Interviewer: The target is a plasmid pRiA4b Orf3-like domain-containing protein from Rhodospirillales: MNTPASKPKPTLRLRVTMSGVRGMSRDIEIPASHSLAGLAKAIIGSMGWYFDHAYGFYDALGYHIHDSTVRYELFADMGDDGFMDDGPPAKSVKRAKVGQVFTAPGDKWQFLFDYGDDHRFFVEALGFEEVEIGVKYPRVLARKGKAPPQYPPEDDEDYDEED

The starting binder is a nanobody: QVQLVESGGGLAKPGGSLRLSCVATGTISNVINMGWYRQAPGKDRELVAEIYSRGKTLYADSVKGRFTISRDDAKNAVYLQMSDLKSEDTAVYYCNIRIRRGPGSSGPRYSYWGQGTRVTVSS

Predicted structure:
């Protein structure tokens, strides 16, 4: 019985949806050894958005990210403070690995991108695969629906009363 | 109606300094954050620096230690002090202010962008 020369590197299949946006999802495959920072870039890239803001991953799935018991934030990599002054300290997105955060199918985390515009995504592990030789990771396995614009036009707020 | 007026861009030599200013006109309340962003020719827009209502700051790695963001709430202004300028800092710089209208934390959010100010660093 031959032992593999090296252990196969696992990948995760992750489904990304966006809060308040129906019918849109992205399935992303990423090696478990890649960073949460790499995942964040892949998510935003899959939306066709600029990767131009701070972000974090939160185990709370509701509106109040302060309910999280574990959080990973770009702020932890930019200084010694997390975005929030209370609660547990934020962990590094550059050092944390995707496989440390998503350990079983059904694991689900909230991804907040741009604390100014408060874009909320949900990331769910669908399952595990193995890294394939010759494949570039991360990759988008499936695209459903159209992502909203990152910076929508302001005119939606100037509605006059209905005539 | 909120309008952003940017100033302070121009030509600089490597190692030089510039100070960018961005002043919002109109009624502003409940500022979430203010920031500076830049876009070089042929590249995507990227974060340079942000400052939040309680003074917490964030800097891109490429400018950390050289640029300082600050705000003056009385003037509804955000500034970017740029020091030790390098050729790779050449870009159009945009300011952005994000506010929440209405009382409390539940109102809609609005994002306002300036038209940009050009910074050119050449020897």
């Amino acid at each position: 019985m031959n032992t593999p020369a090296s252990k196969p590197k696992p990948t995760l299949r992750l489904r990304v949806t966006m809060s308040g946006v129906r019918g849109m999802s992205r399935d992303i495959e990423i090696p478990a050894s890649h960073s949460l920072a790499g995942l964040a870039k892949a998510i935003i890239g899959s939306m066709g958005w600029y990767f131009d803001h701070a972000y974090g991953f939160y185990d709370a799935l509701g509106y109040h990210i302060h309910d999280s018991t574990v959080r990973y934030e770009l702020f932890a990599d930019m200084g010694d403070d997390g975005f929030m002054d209370d609660g547990p300290p934020a962990k590094s997105v550059k050092r944390a690995k995707v496989g440390q955060v998503f350990t079983a199918p059904g694991d689900k985390w909230q991804f907040l991108f741009d604390y100014g515009d408060d874009h909320r995504f949900f990331v769910e592990a669908l399952g595990f695969e193995e890294v394939e030789i010759g494949v570039k990771y991360p990759r988008v396995l499936a695209r459903k629906g159209k992502a909203p614009p990152q910076y929508p036009p302001e005119d939606d707020e100037d509605y006059d009363e209905e005539d | 109606q909120v309008q952003l007026v940017e100033s302070g861009g121009g030509l600089a030599k490597p190692g030089g300094s510039l100070r960018l200013s961005c002043v919002a006109t109109g009624t502003i309340s409940n500022v979430i954050n203010m920031g500076w962003y830049r876009q070089a020719p042929g590249k995507d827009r990227e974060l340079v620096a942000e400052i939040y209502s309680r003074g917490k700051t964030l800097y891109a790695d490429s400018v950390k230690g050289r640029f300082t963001i600050s705000r003056d709430d009385a003037k509804n202004a955000v500034y970017l002090q740029m020091s030790d300028l390098k050729s790779e800092d050449t870009a159009v710089y945009y300011c952005n202010i994000r506010i929440r209208r209405g009382p409390g934390s539940s109102g809609p959010r609005y994002s306002y962008w300036g038209q940009g100010t050009r910074v050119t660093v050449s020897s």

Where does it sit?

Designer: On a site made mostly of acidic loops. The binder's CDR3 meets target Asp114 through Asp118, its CDR2 covers target Phe75, Met78 and Phe83, and its framework lies against target Asp52 and His53. All structures and outcomes here are computed, and none reflects a measured affinity. Numbering runs sequentially along each chain, without an antibody scheme.

Interviewer: How does the candidate with R98L and Y110N fare?

Designer: It is a far poorer predicted binder. In CDR3, Arg98 forms salt bridges with target Asp114 and Asp117 and a hydrogen bond with target His53, while binder Tyr110 has no stable partner. The candidate cannot be placed reliably. Leucine offers those aspartates no countercharge, a plausible cause, though the substitutions are not separated.

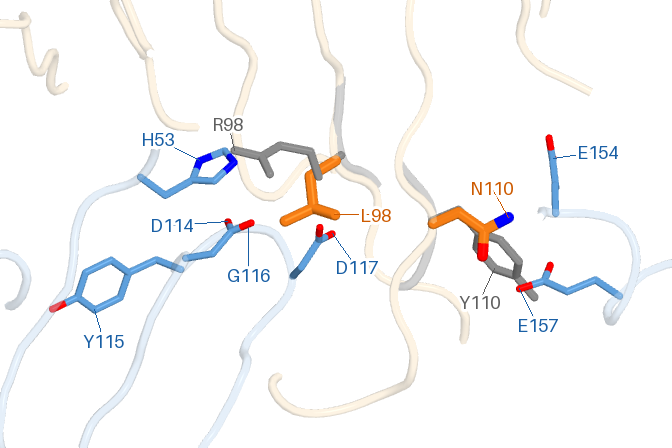
R98L and Y110N are overlaid on the earlier pose near target His53, Asp114, Asp117 and Glu154, with old side chains gray, new ones orange and target residues blue. Dashes in these pictures mark polar contacts in a single prediction; the text follows the consensus of the predictions, so the two can differ.

Interviewer: What about R98K with S105P?

Designer: This pair is predicted to boost binding greatly, and it becomes the best design so far. Binder Lys98 gives up the bond to target His53 but keeps both salt bridges and rests against the aspartates. Pro105, also in CDR3, preserves the backbone hydrogen bond to target Tyr63, and binder Ser111 gains contacts with target Asp117 and Tyr151. Lysine may fit more snugly, or proline may steady the loop. Both carry forward.

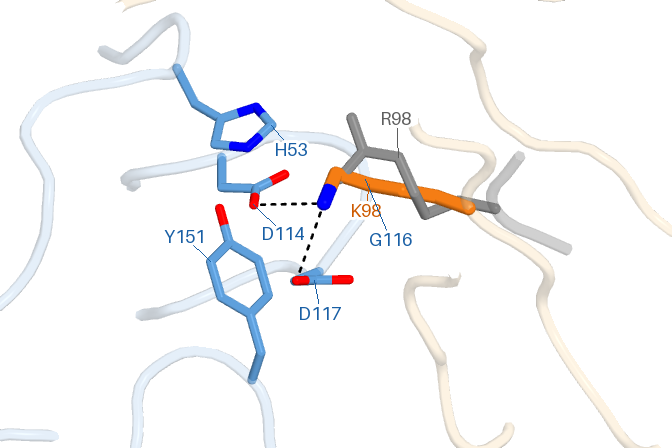
R98K is shown with target His53, Asp114, Gly116, Asp117 and Tyr151.

Interviewer: And Y52L with R54S?

Designer: The calculation strongly disfavors it. In CDR2, Tyr52 nestles against target Phe75, Phe83 and Tyr115, and Arg54 pairs with target Asp85. No dependable pose emerges afterward, perhaps because an aromatic ring and a complementary charge disappear together.

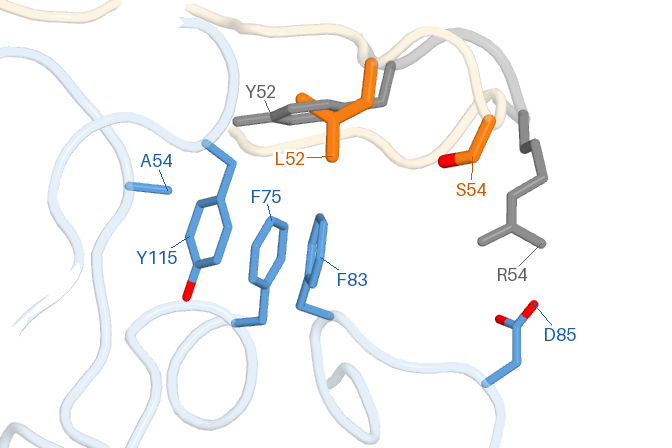
Y52L and R54S appear beside target Phe75, Phe83, Asp85 and Tyr115.

Interviewer: What happens with N96L and Y110Q?

Designer: That candidate underperforms in silico. CDR3 position 96 only grazes target His53 with either side chain. In the best design so far, binder Tyr110 lies against target Glu154 and Asp158 and hydrogen-bonds to the latter, whereas glutamine merely brushes Glu154. Losing the ring's broad surface may matter, and binder Tyr37 also loses its bond to target His53.

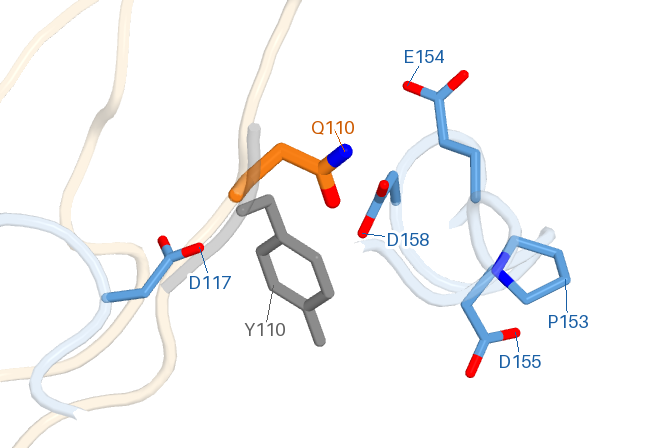
Y110Q is drawn with target Asp117, Pro153, Glu154, Asp155 and Asp158.

Interviewer: How about P105R with Y110A?

Designer: It is predicted to impair binding severely. Binder Arg105 trades the backbone bond to target Tyr63 for a hydrogen bond to target His66, while binder Ala110 keeps none of tyrosine's contacts. The nanobody shifts, bringing its Glu50 near target Asp114, where like charges probably repel.

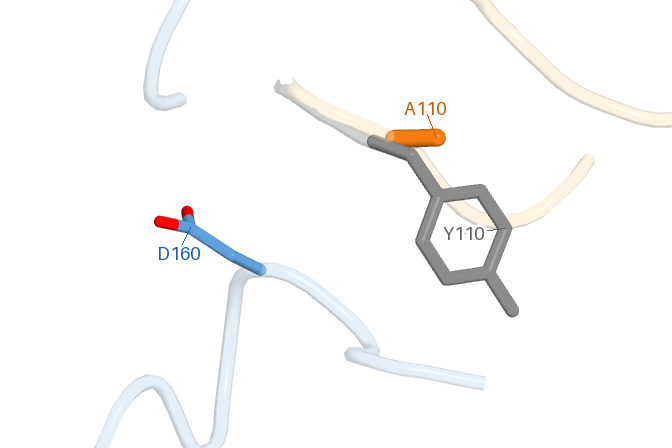
Y110A is shown with target Asp160, the old binder overlaid on the new pose.

Interviewer: And R101N with Y110N?

Designer: This is a poorer predicted binder than the best design so far. Arg101 in CDR3 forms a salt bridge with target Glu154 and touches target Tyr159. Neither new asparagine holds a lasting contact, and the pose moves. The pair seems to loosen CDR3's hold on the target's acidic tail.

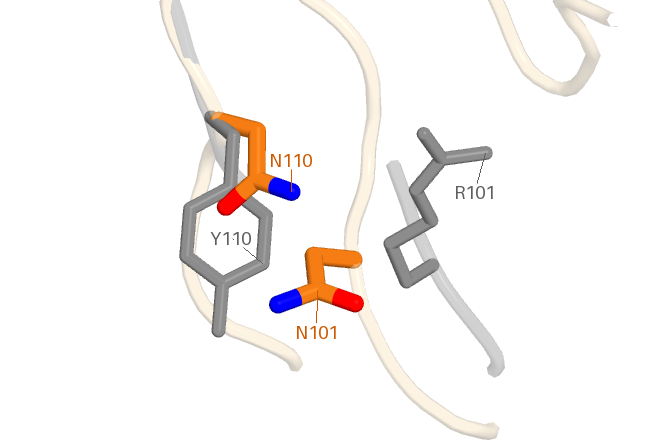
R101N and Y110N are shown with the old binder superimposed on the new pose.

Interviewer: What do N33L and S111T do?

Designer: They are predicted to diminish binding sharply. Asn33 in CDR1 hardly reaches target Gly116, while Ser111 in CDR3 hydrogen-bonds to target Asp117 and sits against target Tyr151. Threonine keeps a hydroxyl but adds a methyl that could crowd this spot, and leucine cannot hydrogen-bond through its side chain. With no trustworthy pose, either explanation is tentative.

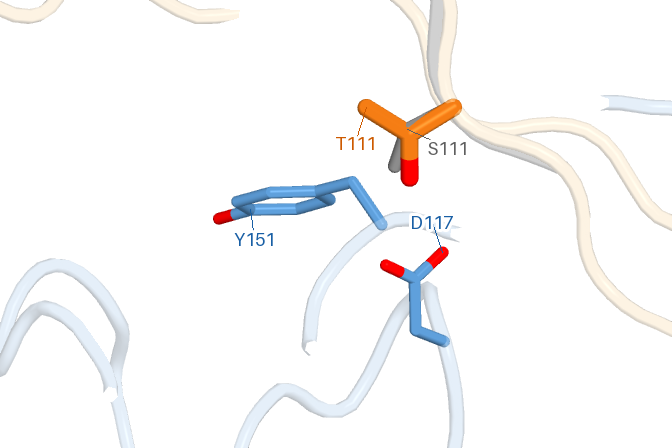
S111T is laid onto the earlier pose beside target Asp117 and Tyr151.

Interviewer: What about L58Q with N96R?

Designer: It underperforms badly in silico. Leu58 in CDR2 contacts target Leu74, Phe75 and Met78, a greasy helical patch that probably suits polar glutamine poorly. Arginine also adds bulk where binder Asn96 skims target His53. The new arrangement is too uncertain to describe.

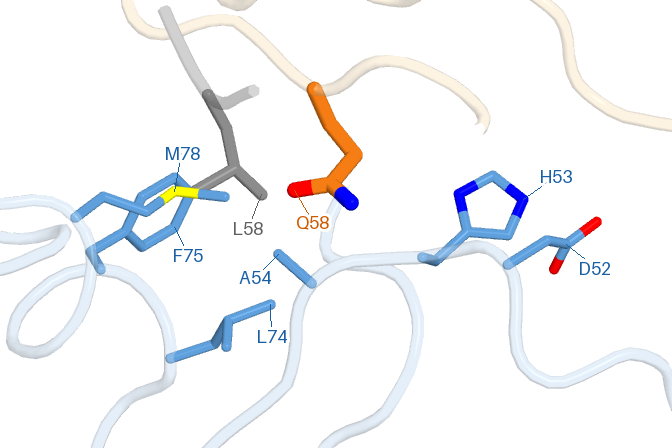
L58Q appears with target His53, Ala54, Leu74, Phe75 and Met78.

Interviewer: And Y59E with G102K?

Designer: The candidate is heavily disfavored by the calculation. Tyr59 in CDR2 just brushes target Met78, Gly102 in CDR3 has no regular partner, and neither replacement finds one. The pose shifts and binder Tyr37 loses its bond to target His53, but the contacts at the substituted positions do not explain why.

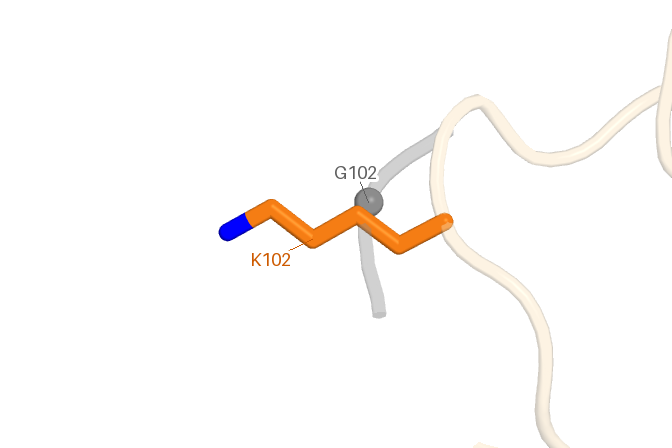
G102K is shown with the old binder placed on the new pose.

Interviewer: How does Y59R with Y112F compare?

Designer: It is a much poorer predicted binder. Binder Arg59 loses the faint touch on target Met78. In CDR3, Tyr112 hydrogen-bonds to target Glu154, whereas phenylalanine, lacking the hydroxyl, makes no consistent contact. That loss may contribute to a shifted pose, in which binder Arg45 no longer pairs with target Asp52.

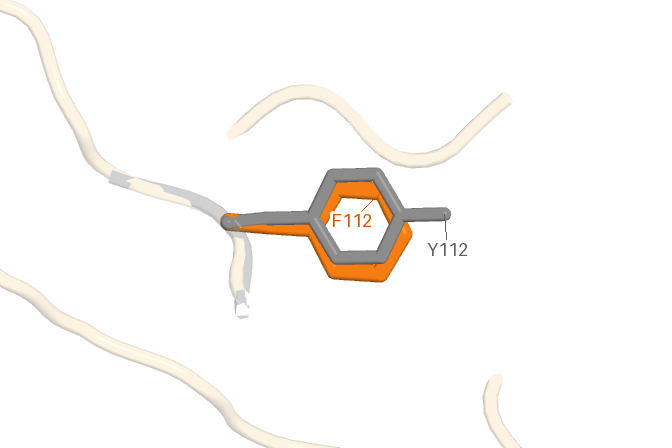
Y112F is drawn with the old binder overlaid on the new pose.

Interviewer: What comes of I32Y with Y112L?

Designer: They are predicted to impair binding greatly. Ile32 in CDR1 rests on target Gly116, where tyrosine may be too large, and leucine at binder position 112 cannot replace the hydrogen bond to target Glu154. Both are inferences from the old contacts, since the candidate has no reliable placement.

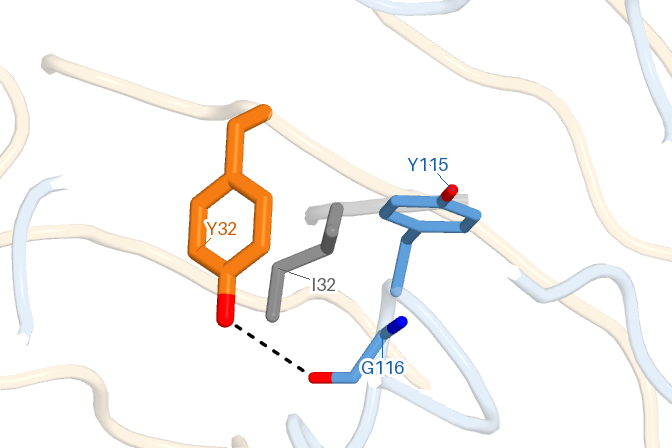
I32Y is shown beside target Tyr115 and Gly116.

Interviewer: And Y52L with K56R?

Designer: The calculation disfavors this pair by a wide margin. Lys56 in CDR2 lies along target Phe75 and Phe83, pairs with target Asp80 and bonds to the backbone of target Gly82. Arginine keeps the charge but changes the shape, and no convincing pose results. Both candidates containing Y52L fare this way, which casts suspicion on losing the ring without isolating it.

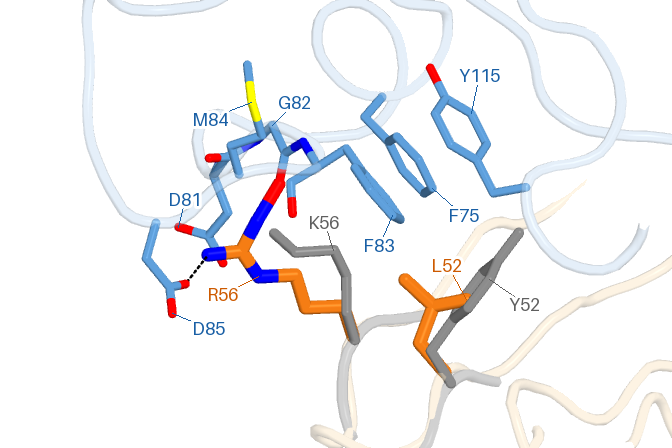
Y52L and K56R appear with target Phe75, Asp81, Gly82, Phe83 and Tyr115.

Interviewer: What about Y52W with K98H?

Designer: It underperforms severely in silico. Binder Trp52 retains target Phe83 and Tyr115 but loses Phe75. Binder His98 still touches target Asp114 and Asp117 and hydrogen-bonds to the former, yet both salt bridges vanish. Histidine is mostly uncharged at neutral pH, so filling this space may not be enough.

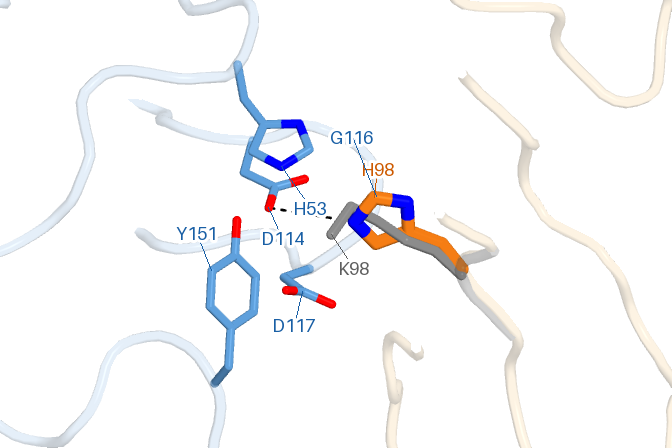
K98H is drawn among target His53, Asp114, Gly116, Asp117 and Tyr151.

Interviewer: And L58V with K98N?

Designer: That gives a far poorer predicted binder. The shorter binder Val58 loses target Leu74 and Phe75 and only skims target Asp52, Ala54 and Met78. Binder Asn98 keeps target Gly116 but neither salt bridge, and the pose shifts. Lost hydrophobic contact and lost charge could both contribute.

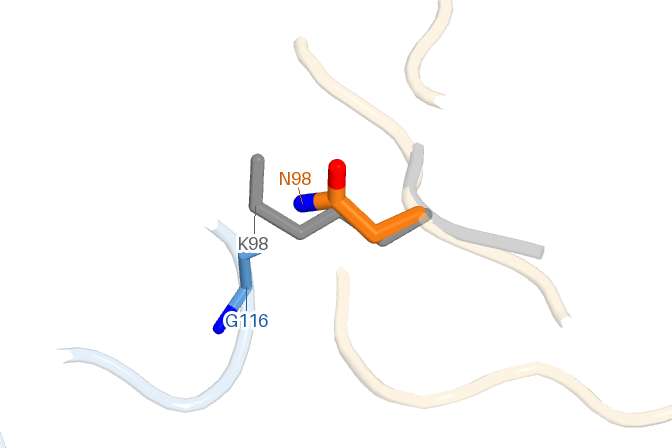
K98N is shown by target Gly116, with the old binder laid onto the new pose.

Interviewer: How do N33Q and T57I fare?

Designer: They are predicted to improve binding, and both join the best design so far. Where binder Asn33 scarcely meets target Gly116, the longer glutamine hydrogen-bonds to its backbone. In CDR2, Thr57 grazes target Phe75, while isoleucine has no steady partner. Binder Lys98 also gains a bond to target His53, and binder Arg54 one to the backbone of target Phe83. Glutamine's reach is a plausible explanation, but an indirect effect of isoleucine remains possible.

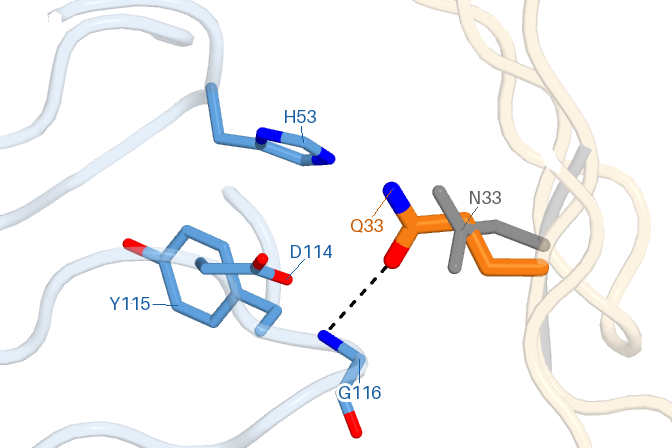
N33Q appears with target His53, Asp114, Tyr115 and Gly116.

Interviewer: Which design is best overall?

Designer: The one carrying N33Q, T57I, R98K and S105P. It is a far better predicted binder than the start, with a confidently modelled interface.

Its sequence is: QVQLVESGGGLAKPGGSLRLSCVATGTISNVIQMGWYRQAPGKDRELVAEIYSRGKILYADSVKGRFTISRDDAKNAVYLQMSDLKSEDTAVYYCNIKIRRGPGPSGPRYSYWGQGTRVTVSS

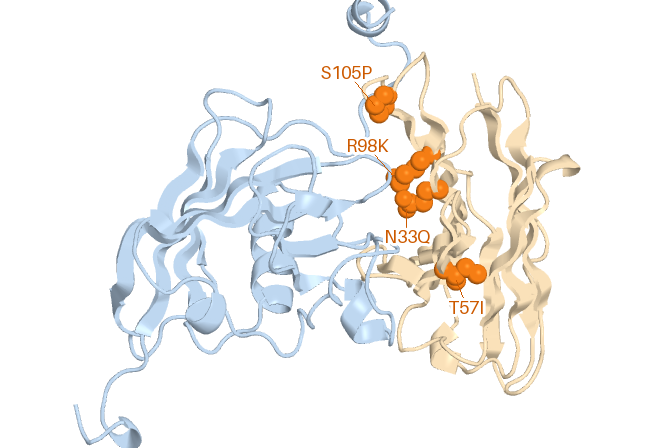
The whole final complex shows the target in pale blue and the binder in pale orange, with side chains that differ from the start as orange spheres.

Interviewer: So what does this target want from a binder?

Designer: Every candidate pairs two substitutions, so preferences at single positions are inferences. The predictions favor a positive charge at binder position 98, facing target Asp114 and Asp117, with lysine in the best design. Around it, binder Gln33, Arg109 and Ser111 supply hydrogen bonds to the same target loop, and binder Ile32 rests against it.

Over target Phe75, Met78 and Phe83, they favor the binder's aromatic Tyr52 and hydrophobic Leu58, with its Arg54 and Lys56 pairing with nearby target aspartates. They also favor tyrosines at binder positions 110 and 112, against target Glu154. Framework Tyr37, Arg45 and Leu47 cover target Asp52 and His53, though no candidate varies them.

The predictions argue against neutralizing binder position 98, shrinking the hydrophobic CDR2 contacts or making them polar, and replacing the interface tyrosines, even with other aromatic residues.